# Tuning a nanobody interface against a MarR family regulator

The target is a DNA-binding MarR family transcriptional regulator from Actinoplanes.

Target sequence: MTTAVVPTPAGNLLSSSEEQFFNLFLSAAAAVHRRVSTDLVHDHSITLSDYRALRNLDVATDRRMRLQALADASFLSRSRISRMVRTFERRGFVQRERAEDDGRGWYVRLTPAGQSWLTYFEHSYAQSVRRHALSALDPAAVRAVTAAAQLLA

Starting nanobody, numbered sequentially along its chain: DVQLVESGGGLVQPGGSLRLSCVASGFTRRIPNMGWVRQAPGKGLEWVSYIFNNGDKFYADSVEGRFAISRDNAKNTLYLQMNRLKPEDTAVYYCAKEYFGPGSPPLDDKGIAGQGTQVTVSS

Backbone model:
Amino acid sequence: MTTAVVPTPAGNLLSSSEEQFFNLFLSAAAAVHRRVSTDLVHDHSITLSDYRALRNLDVATDRRMRLQALADASFLSRSRISRMVRTFERRGFVQRERAEDDGRGWYVRLTPAGQSWLTYFEHSYAQSVRRHALSALDPAAVRAVTAAAQLLA
Amino acid sequence: DVQLVESGGGLVQPGGSLRLSCVASGFTRRIPNMGWVRQAPGKGLEWVSYIFNNGDKFYADSVEGRFAISRDNAKNTLYLQMNRLKPEDTAVYYCAKEYFGPGSPPLDDKGIAGQGTQVTVSS
């Protein structure tokens, strides 16, 4: 006579701690994004998404990117980046250039005026990030979160 | 609070000139970055020129070589000299302190702009 085997191993559902991690990770990122964006809108009439798109251009080769590359780097749809760039053009932050020879699309270039404005915005950005994302974390926590984020990127 | 009052607009023929003024009141001792924006009928706001605290000046391509921005710190006054005016320069011109919000009239708690001054260029 054999005894019954103990039930099978646990299923593939998330544990309570795994669910808590994932929910807090998403919620904290969204909340910090919103708070920093609110500060930048109040101080400079730009969103955090605006600031990050301008920063992407600033660090790009020749301070220009294909429009689709800027959309990808900014995690925005083609239509949303196109609206943002039109607004940037009206404010003098960027110029659109038609791609030469291959004929199929646009480059976006950060202008000298845009560079000057971005430097000006950076002070409020840094202060807001310290206030909303960094002030609650010691350096070891910052390093741990950075390492985890790099694995997930 | 900072208030900004634009003046100097008017009706002018193509090729003519105008000088816009923007007088600031309530200004702190430090002179901020300033600029001119315009709004043509039925269009959104568009930048014309910026002058930064360090004296750097920038112009939109459509006006470069024709317009000149300047500032008289003793009078707290910003100027825009507009030469060789064209019909496409027709707009309400606003001066603004530091930066401009997208799509809104540029008067808020940040002291961005006044009521504007109309420039009309036609025969």

All structures and outcomes here are computed predictions rather than measurements.

## The contacts around target Trp117 and the binder's long loop

The first variant combines Tyr50→Glu, Tyr99→Phe and Pro102→Thr, and comes out far behind the starting design in the prediction. In that parent, binder Tyr50 hydrogen-bonds to the backbone of target Arg91 and rests against target Trp117. Binder Tyr99 lies against target His44, Ser45 and Trp117, while Pro102 only grazes the surface. The variant cannot be placed reliably on the target. Putting a charge where an aromatic ring meets Trp117 is a plausible cause, but the three effects cannot be separated.

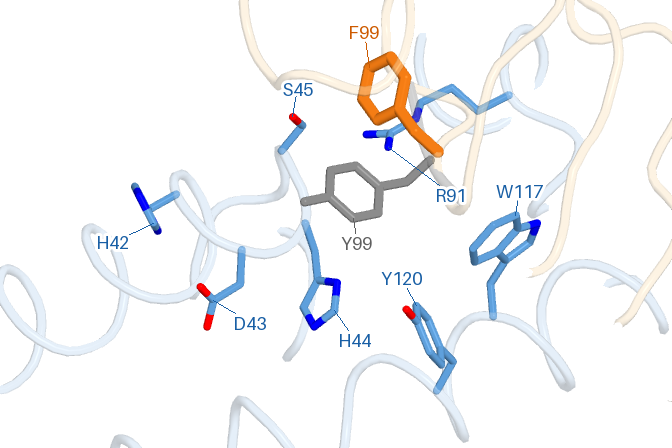
Tyr99→Phe is overlaid on the parent's pose, with the old side chain gray, the new one orange, and target residues including His44, Ser45 and Trp117 blue. Only one of the repeated predictions is pictured each time, with dashes for its possible hydrogen bonds; a bond that most other predictions lack is treated as absent in the text.

Leu107→Phe, made alone, leaves the prediction about level. The pose shifts, but neither side chain keeps a steady contact with the target, so the new ring appears to add little. The starting design remains the parent.

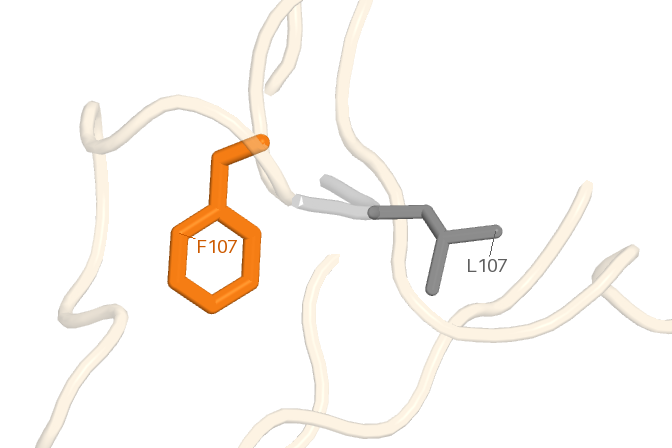
Leu107→Phe is shown with the old binder laid onto the new pose and no target residue near enough to draw.

Pairing Tyr99→Met with Lys110→Asn gives a large predicted loss, and no dependable pose emerges. Methionine replaces the flat ring beside target Trp117 with a flexible chain. Asparagine removes a positive charge that lightly touches target His42 and Asp43. Either could matter, and neither is kept.

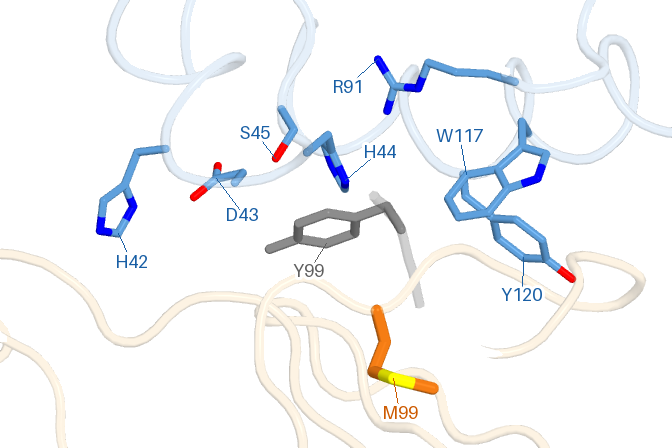
Tyr99→Met is shown with target residues including His44, Ser45 and Trp117.

A variant carrying Phe58→His, Phe100→Pro and Lys110→Ser also falls far behind in the prediction and is dropped. The parent's Phe58 covers Pro112, Ala113 and Ser116 on a target helix, whereas its Phe100 and Lys110 make only glancing contacts. It is tempting to blame the position with the most contact, but without a reliable pose this result cannot locate the damage.

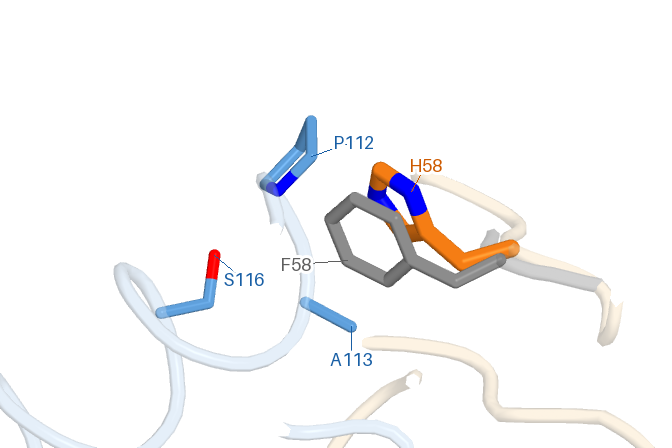
Phe58→His is overlaid on the parent's pose beside target Pro112, Ala113 and Ser116.

On its own, Phe100→Pro roughly ties with the parent and is not adopted. Phenylalanine brushes target Arg91, and proline brushes both Arg91 and Ser45. Since proline is tolerated here, the preceding loss probably arises from the other substitutions or from their combination.

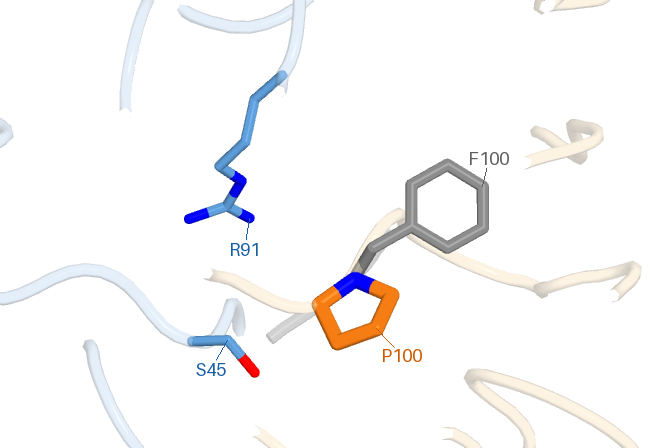
Phe100→Pro is shown near target Ser45 and Arg91.

## The target helix from Pro112 to Phe121

Asn33→Pro, Phe58→His and Leu107→Phe together bring a predicted gain. Where binder Asn33 meets only target Trp117, Pro33 also reaches Tyr120, and its nonpolar ring plausibly suits these aromatic neighbors. Binder His58 preserves the contacts with target Pro112, Ala113 and Ser116 and adds a hydrogen bond to Ser116, which a phenylalanine ring cannot supply. Phe107 still has no lasting partner on the target. Elsewhere, binder Tyr99 gains a hydrogen bond to the backbone of target His44 and a contact with Phe121.

No single substitution can take the credit, and all three pass into the new parent. Because His58 is acceptable here, suspicion for the loss with Phe58→His, Phe100→Pro and Lys110→Ser moves toward Ser110 or the combination.

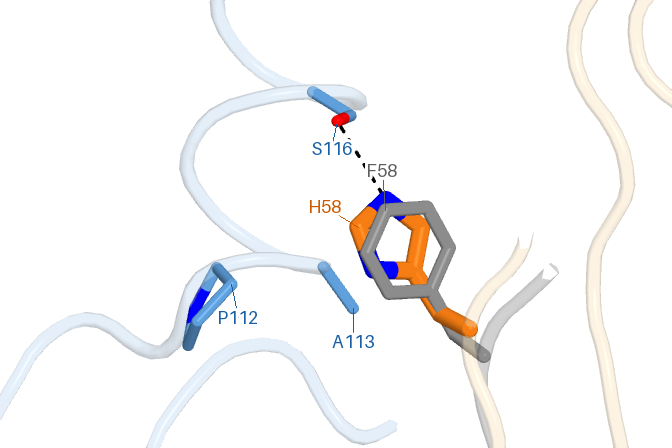
Phe58→His is shown beside target Pro112, Ala113 and Ser116.

With Pro33→Asp and Glu98→Asn, the design suffers a large predicted loss, so the parent stands. Binder Pro33 and Glu98 both lie against target Trp117 and Tyr120, and Glu98 hydrogen-bonds to Tyr120. The variant has no trustworthy pose. Aspartate may be costly to bury against aromatic rings, and asparagine may be too short to replace glutamate.

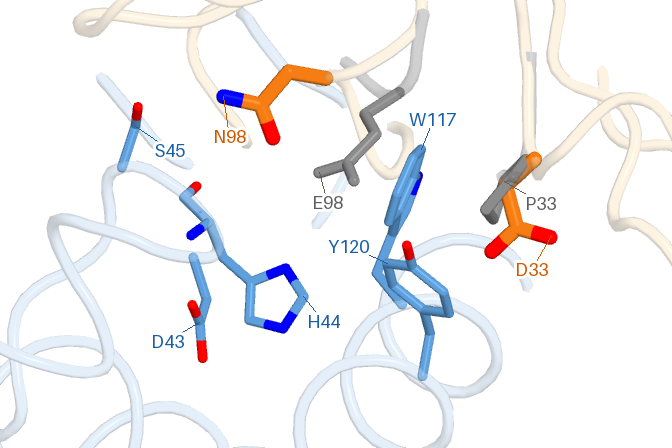
Pro33→Asp and Glu98→Asn are overlaid on the parent's pose near target His44, Trp117 and Tyr120.

The variant with Asp56→Thr and Pro105→Ser comes out ahead in the prediction and becomes the parent. Binder residue 56 only skims target Ser116 before and after, and residue 105 makes no consistent contact in either form. The new contact lies elsewhere, between binder Pro102 and target Ser45. Removing a proline may let the loop settle differently, but the contacts at the substituted positions do not explain the gain.

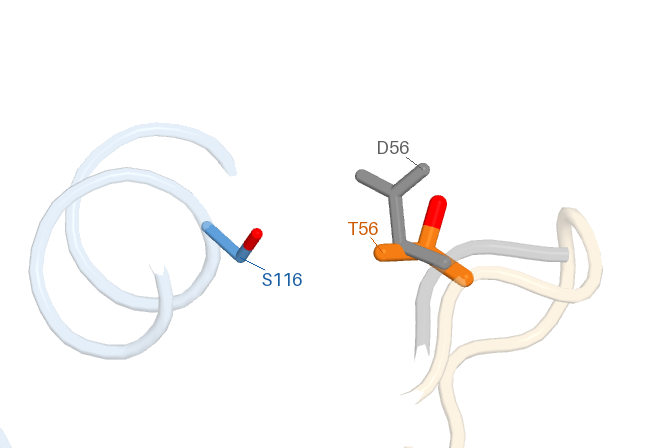
Asp56→Thr is shown near target Ser116.

## The surface between target Arg91 and Trp117

Combining Tyr50→Lys with Phe52→Trp puts the design far behind in the prediction, and both are discarded. The parent's Tyr50 bridges the target's Arg91 backbone and Trp117, while its Phe52 sits against target Ser116 and Trp117. No convincing pose is found for the variant. Lysine may be a poor stand-in for a rigid ring, and tryptophan may crowd the helix.

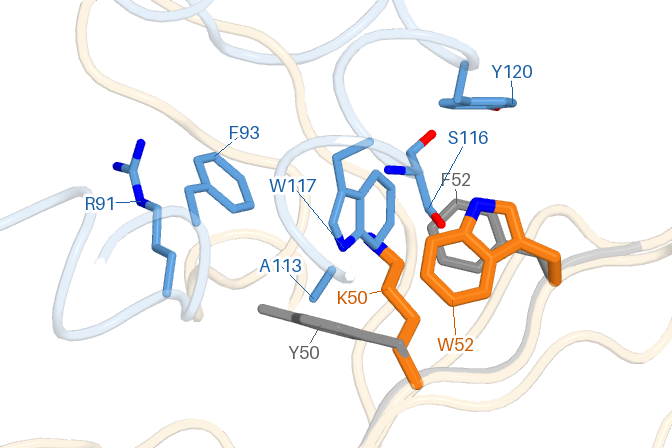
Tyr50→Lys and Phe52→Trp are overlaid on the parent's pose near target Arg91, Ser116 and Trp117.

A predicted loss follows from Glu98→Phe, Gly101→Ala and Gly103→Arg, leaving the parent unchanged. Binder Phe98 retains contact with target Trp117 but gives up Tyr120. The backbone hydrogen bond from binder Gly101 to target Arg91 disappears, Ala101 merely grazes target His42, and Arg103 finds no steady partner.

As the pose shifts, binder Tyr99 loses its hydrogen bonds to the backbone of target His44 and Ser45, along with its contact with Arg91. Binder Pro102 and Phe107 now meet target His42 and Arg91, respectively, but these contacts apparently do not compensate.

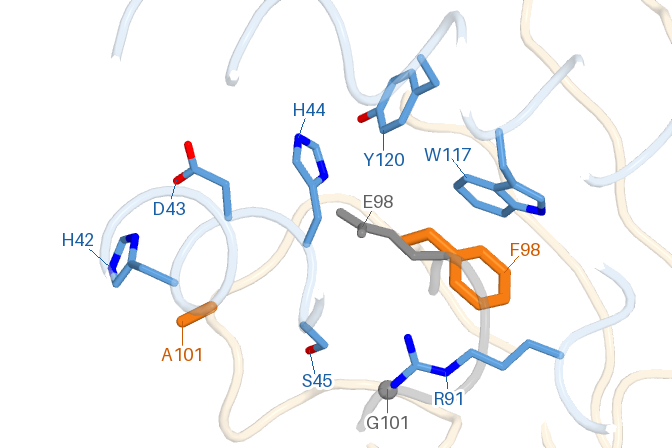
Glu98→Phe and Gly101→Ala are shown with target residues including His42, Arg91, Trp117 and Tyr120.

Tyr50→Trp with Gly101→Ser comes out behind in the prediction and is set aside. Tryptophan still leans on target Trp117 but, lacking the tyrosine hydroxyl, loses the bond to the Arg91 backbone. Ser101 also loses the backbone bond that glycine makes to that target residue. Binder Tyr99 exchanges its hydrogen bond to target His44 for simple contact and leaves Phe93 and Trp117, while binder Pro102 reaches target Arg90. The result suggests that aromatic bulk does not make up for well-placed hydrogen bonds.

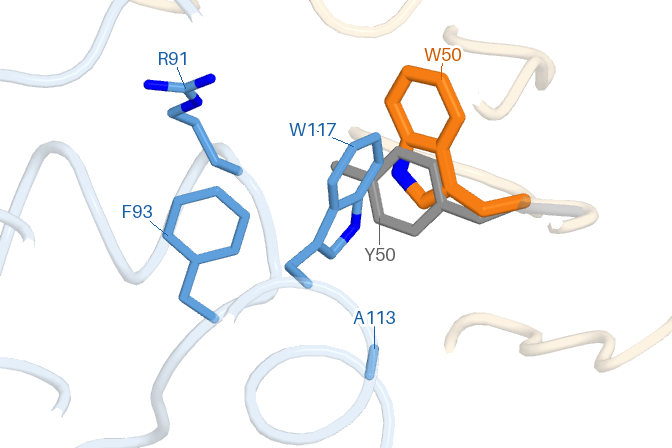
Tyr50→Trp is shown among target Arg91, Phe93, Ala113 and Trp117.

## The target's aromatic cluster and the backbone near Arg90

The single substitution Tyr99→Thr yields a predicted gain and is carried forward. Tyrosine hydrogen-bonds to the backbone of target His44 and Ser45 and touches Ile46, Arg91, Phe93, Trp117 and Phe121. Threonine keeps only the aromatic cluster of Phe93, Trp117 and Phe121. Binder Phe100 also loses contact with target Arg90, and binder Pro102 with target Ser45.

In exchange, binder Leu45 and Pro102 each gain a backbone hydrogen bond to target Arg90. The compact side chain probably lets the binder seat itself better against the end of that helix. A residue can thus touch less of the target while improving the modelled interface as a whole.

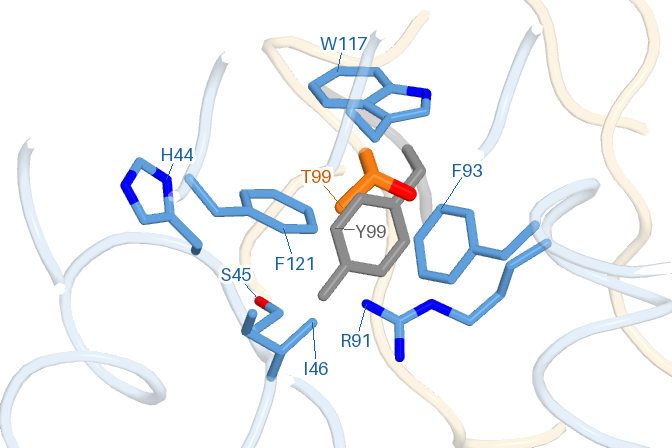
Tyr99→Thr is shown with target residues including His44, Phe93, Trp117 and Phe121.

Making Thr99→Tyr alongside Phe100→Pro and Lys110→Ser produces a large predicted loss, so the parent is retained. The restored tyrosine bonds to the backbone of target Arg91 and touches Arg91 and Phe93, but misses Trp117 and Phe121. Binder Leu45 and Pro102 lose their bonds to target Arg90, and Ser110 lacks the lysine's faint contact with target His42.

In this parent, Phe100 both lies against target Arg91 and makes a backbone hydrogen bond to it, and proline does neither. A substitution that is neutral in the starting design may therefore carry a cost here.

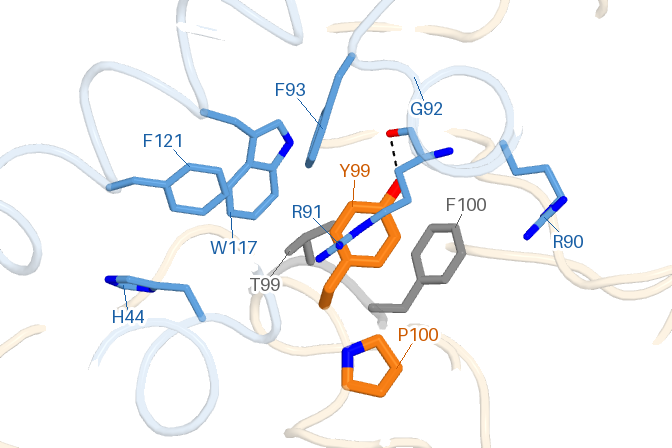
Thr99→Tyr and Phe100→Pro are shown near target Arg90, Arg91, Phe93 and Trp117.

Pro33→Tyr, Tyr50→Val and Phe52→Trp leave the design far behind in the prediction, and none is kept. All three parent residues touch target Trp117, and the variant cannot be positioned with confidence. Valine cannot reproduce the tyrosine's hydrogen bond to target Arg91, and the larger rings at binder positions 33 and 52 may not fit.

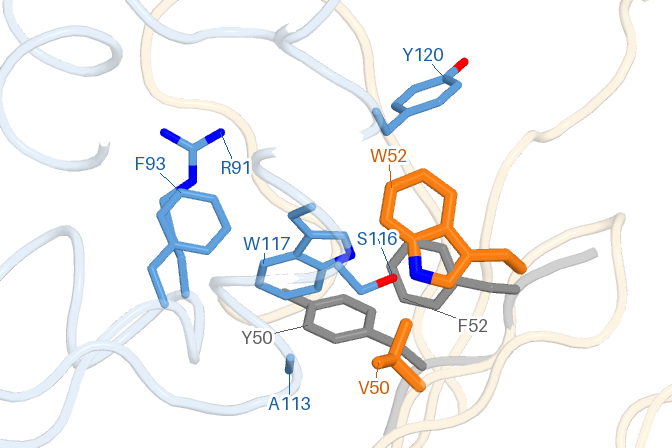
Tyr50→Val and Phe52→Trp are overlaid on the parent's pose near target Arg91, Ser116 and Trp117.

For Gly103→Ser with Lys110→Val, the result is a large predicted loss, and the parent stays. Binder residue 103 moves its light contact from target Arg90 to Thr87, and residue 110 from target His42 to Ser45. Binder Pro102 loses its backbone bond to target Arg90. Replacing the flexible glycine next to it may reshape the loop, although these modest contact changes do not fully explain so large a loss.

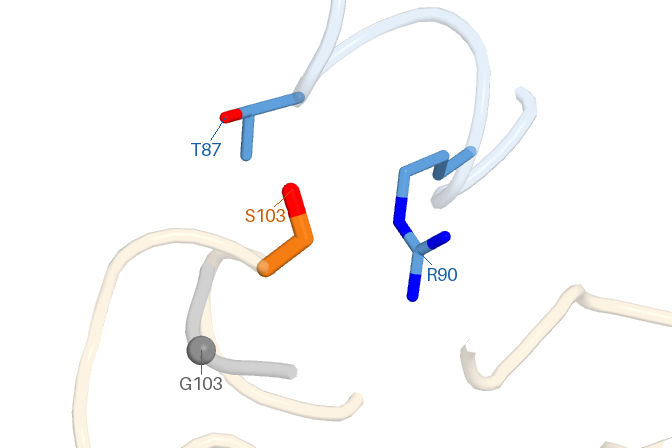
Gly103→Ser is shown beside target Thr87 and Arg90.

## The interface as a whole

The best design carries Asn33→Pro, Asp56→Thr, Phe58→His, Tyr99→Thr, Pro105→Ser and Leu107→Phe. It comes out far ahead of the starting design in the prediction, with a confidently modelled interface.

Final sequence: DVQLVESGGGLVQPGGSLRLSCVASGFTRRIPPMGWVRQAPGKGLEWVSYIFNNGTKHYADSVEGRFAISRDNAKNTLYLQMNRLKPEDTAVYYCAKETFGPGSSPFDDKGIAGQGTQVTVSS

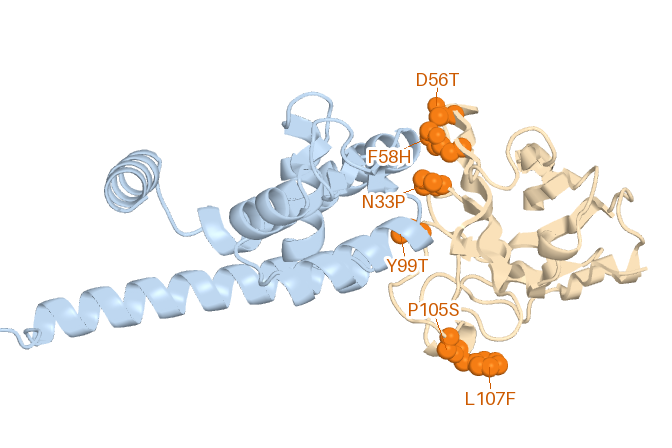
The final complex is shown with the target pale blue, the binder pale orange and the side chains that differ from the start as orange spheres.

The predictions favor a binder that surrounds target Trp117 with a mixture of rings and compact side chains. Binder Tyr50 and Phe52 supply aromatic surfaces, Pro33 extends the contact to target Tyr120, and the small, branched Thr99 meets target Phe93, Trp117 and Phe121. Polar partners border this patch: binder His58 bonds to target Ser116, Asp61 to target Gln95, and Glu98 to target His44 and Tyr120.

They also favor hydrogen bonds around the target's Arg90 and Arg91. Binder Leu45, Trp47 and Pro102 make backbone bonds to Arg90, while the Tyr50 side chain and the Phe100 backbone hold Arg91.

The predictions disfavor variants that replace binder Tyr50 or Glu98, enlarge Phe52, put aspartate or tyrosine at position 33, or give up Gly101 or Gly103. Every variant lacking Lys110 also falls far behind, despite that residue's slight contact. Each of these cautions comes from combined substitutions, and only threonine in place of tyrosine at position 99 shows a predicted gain in isolation.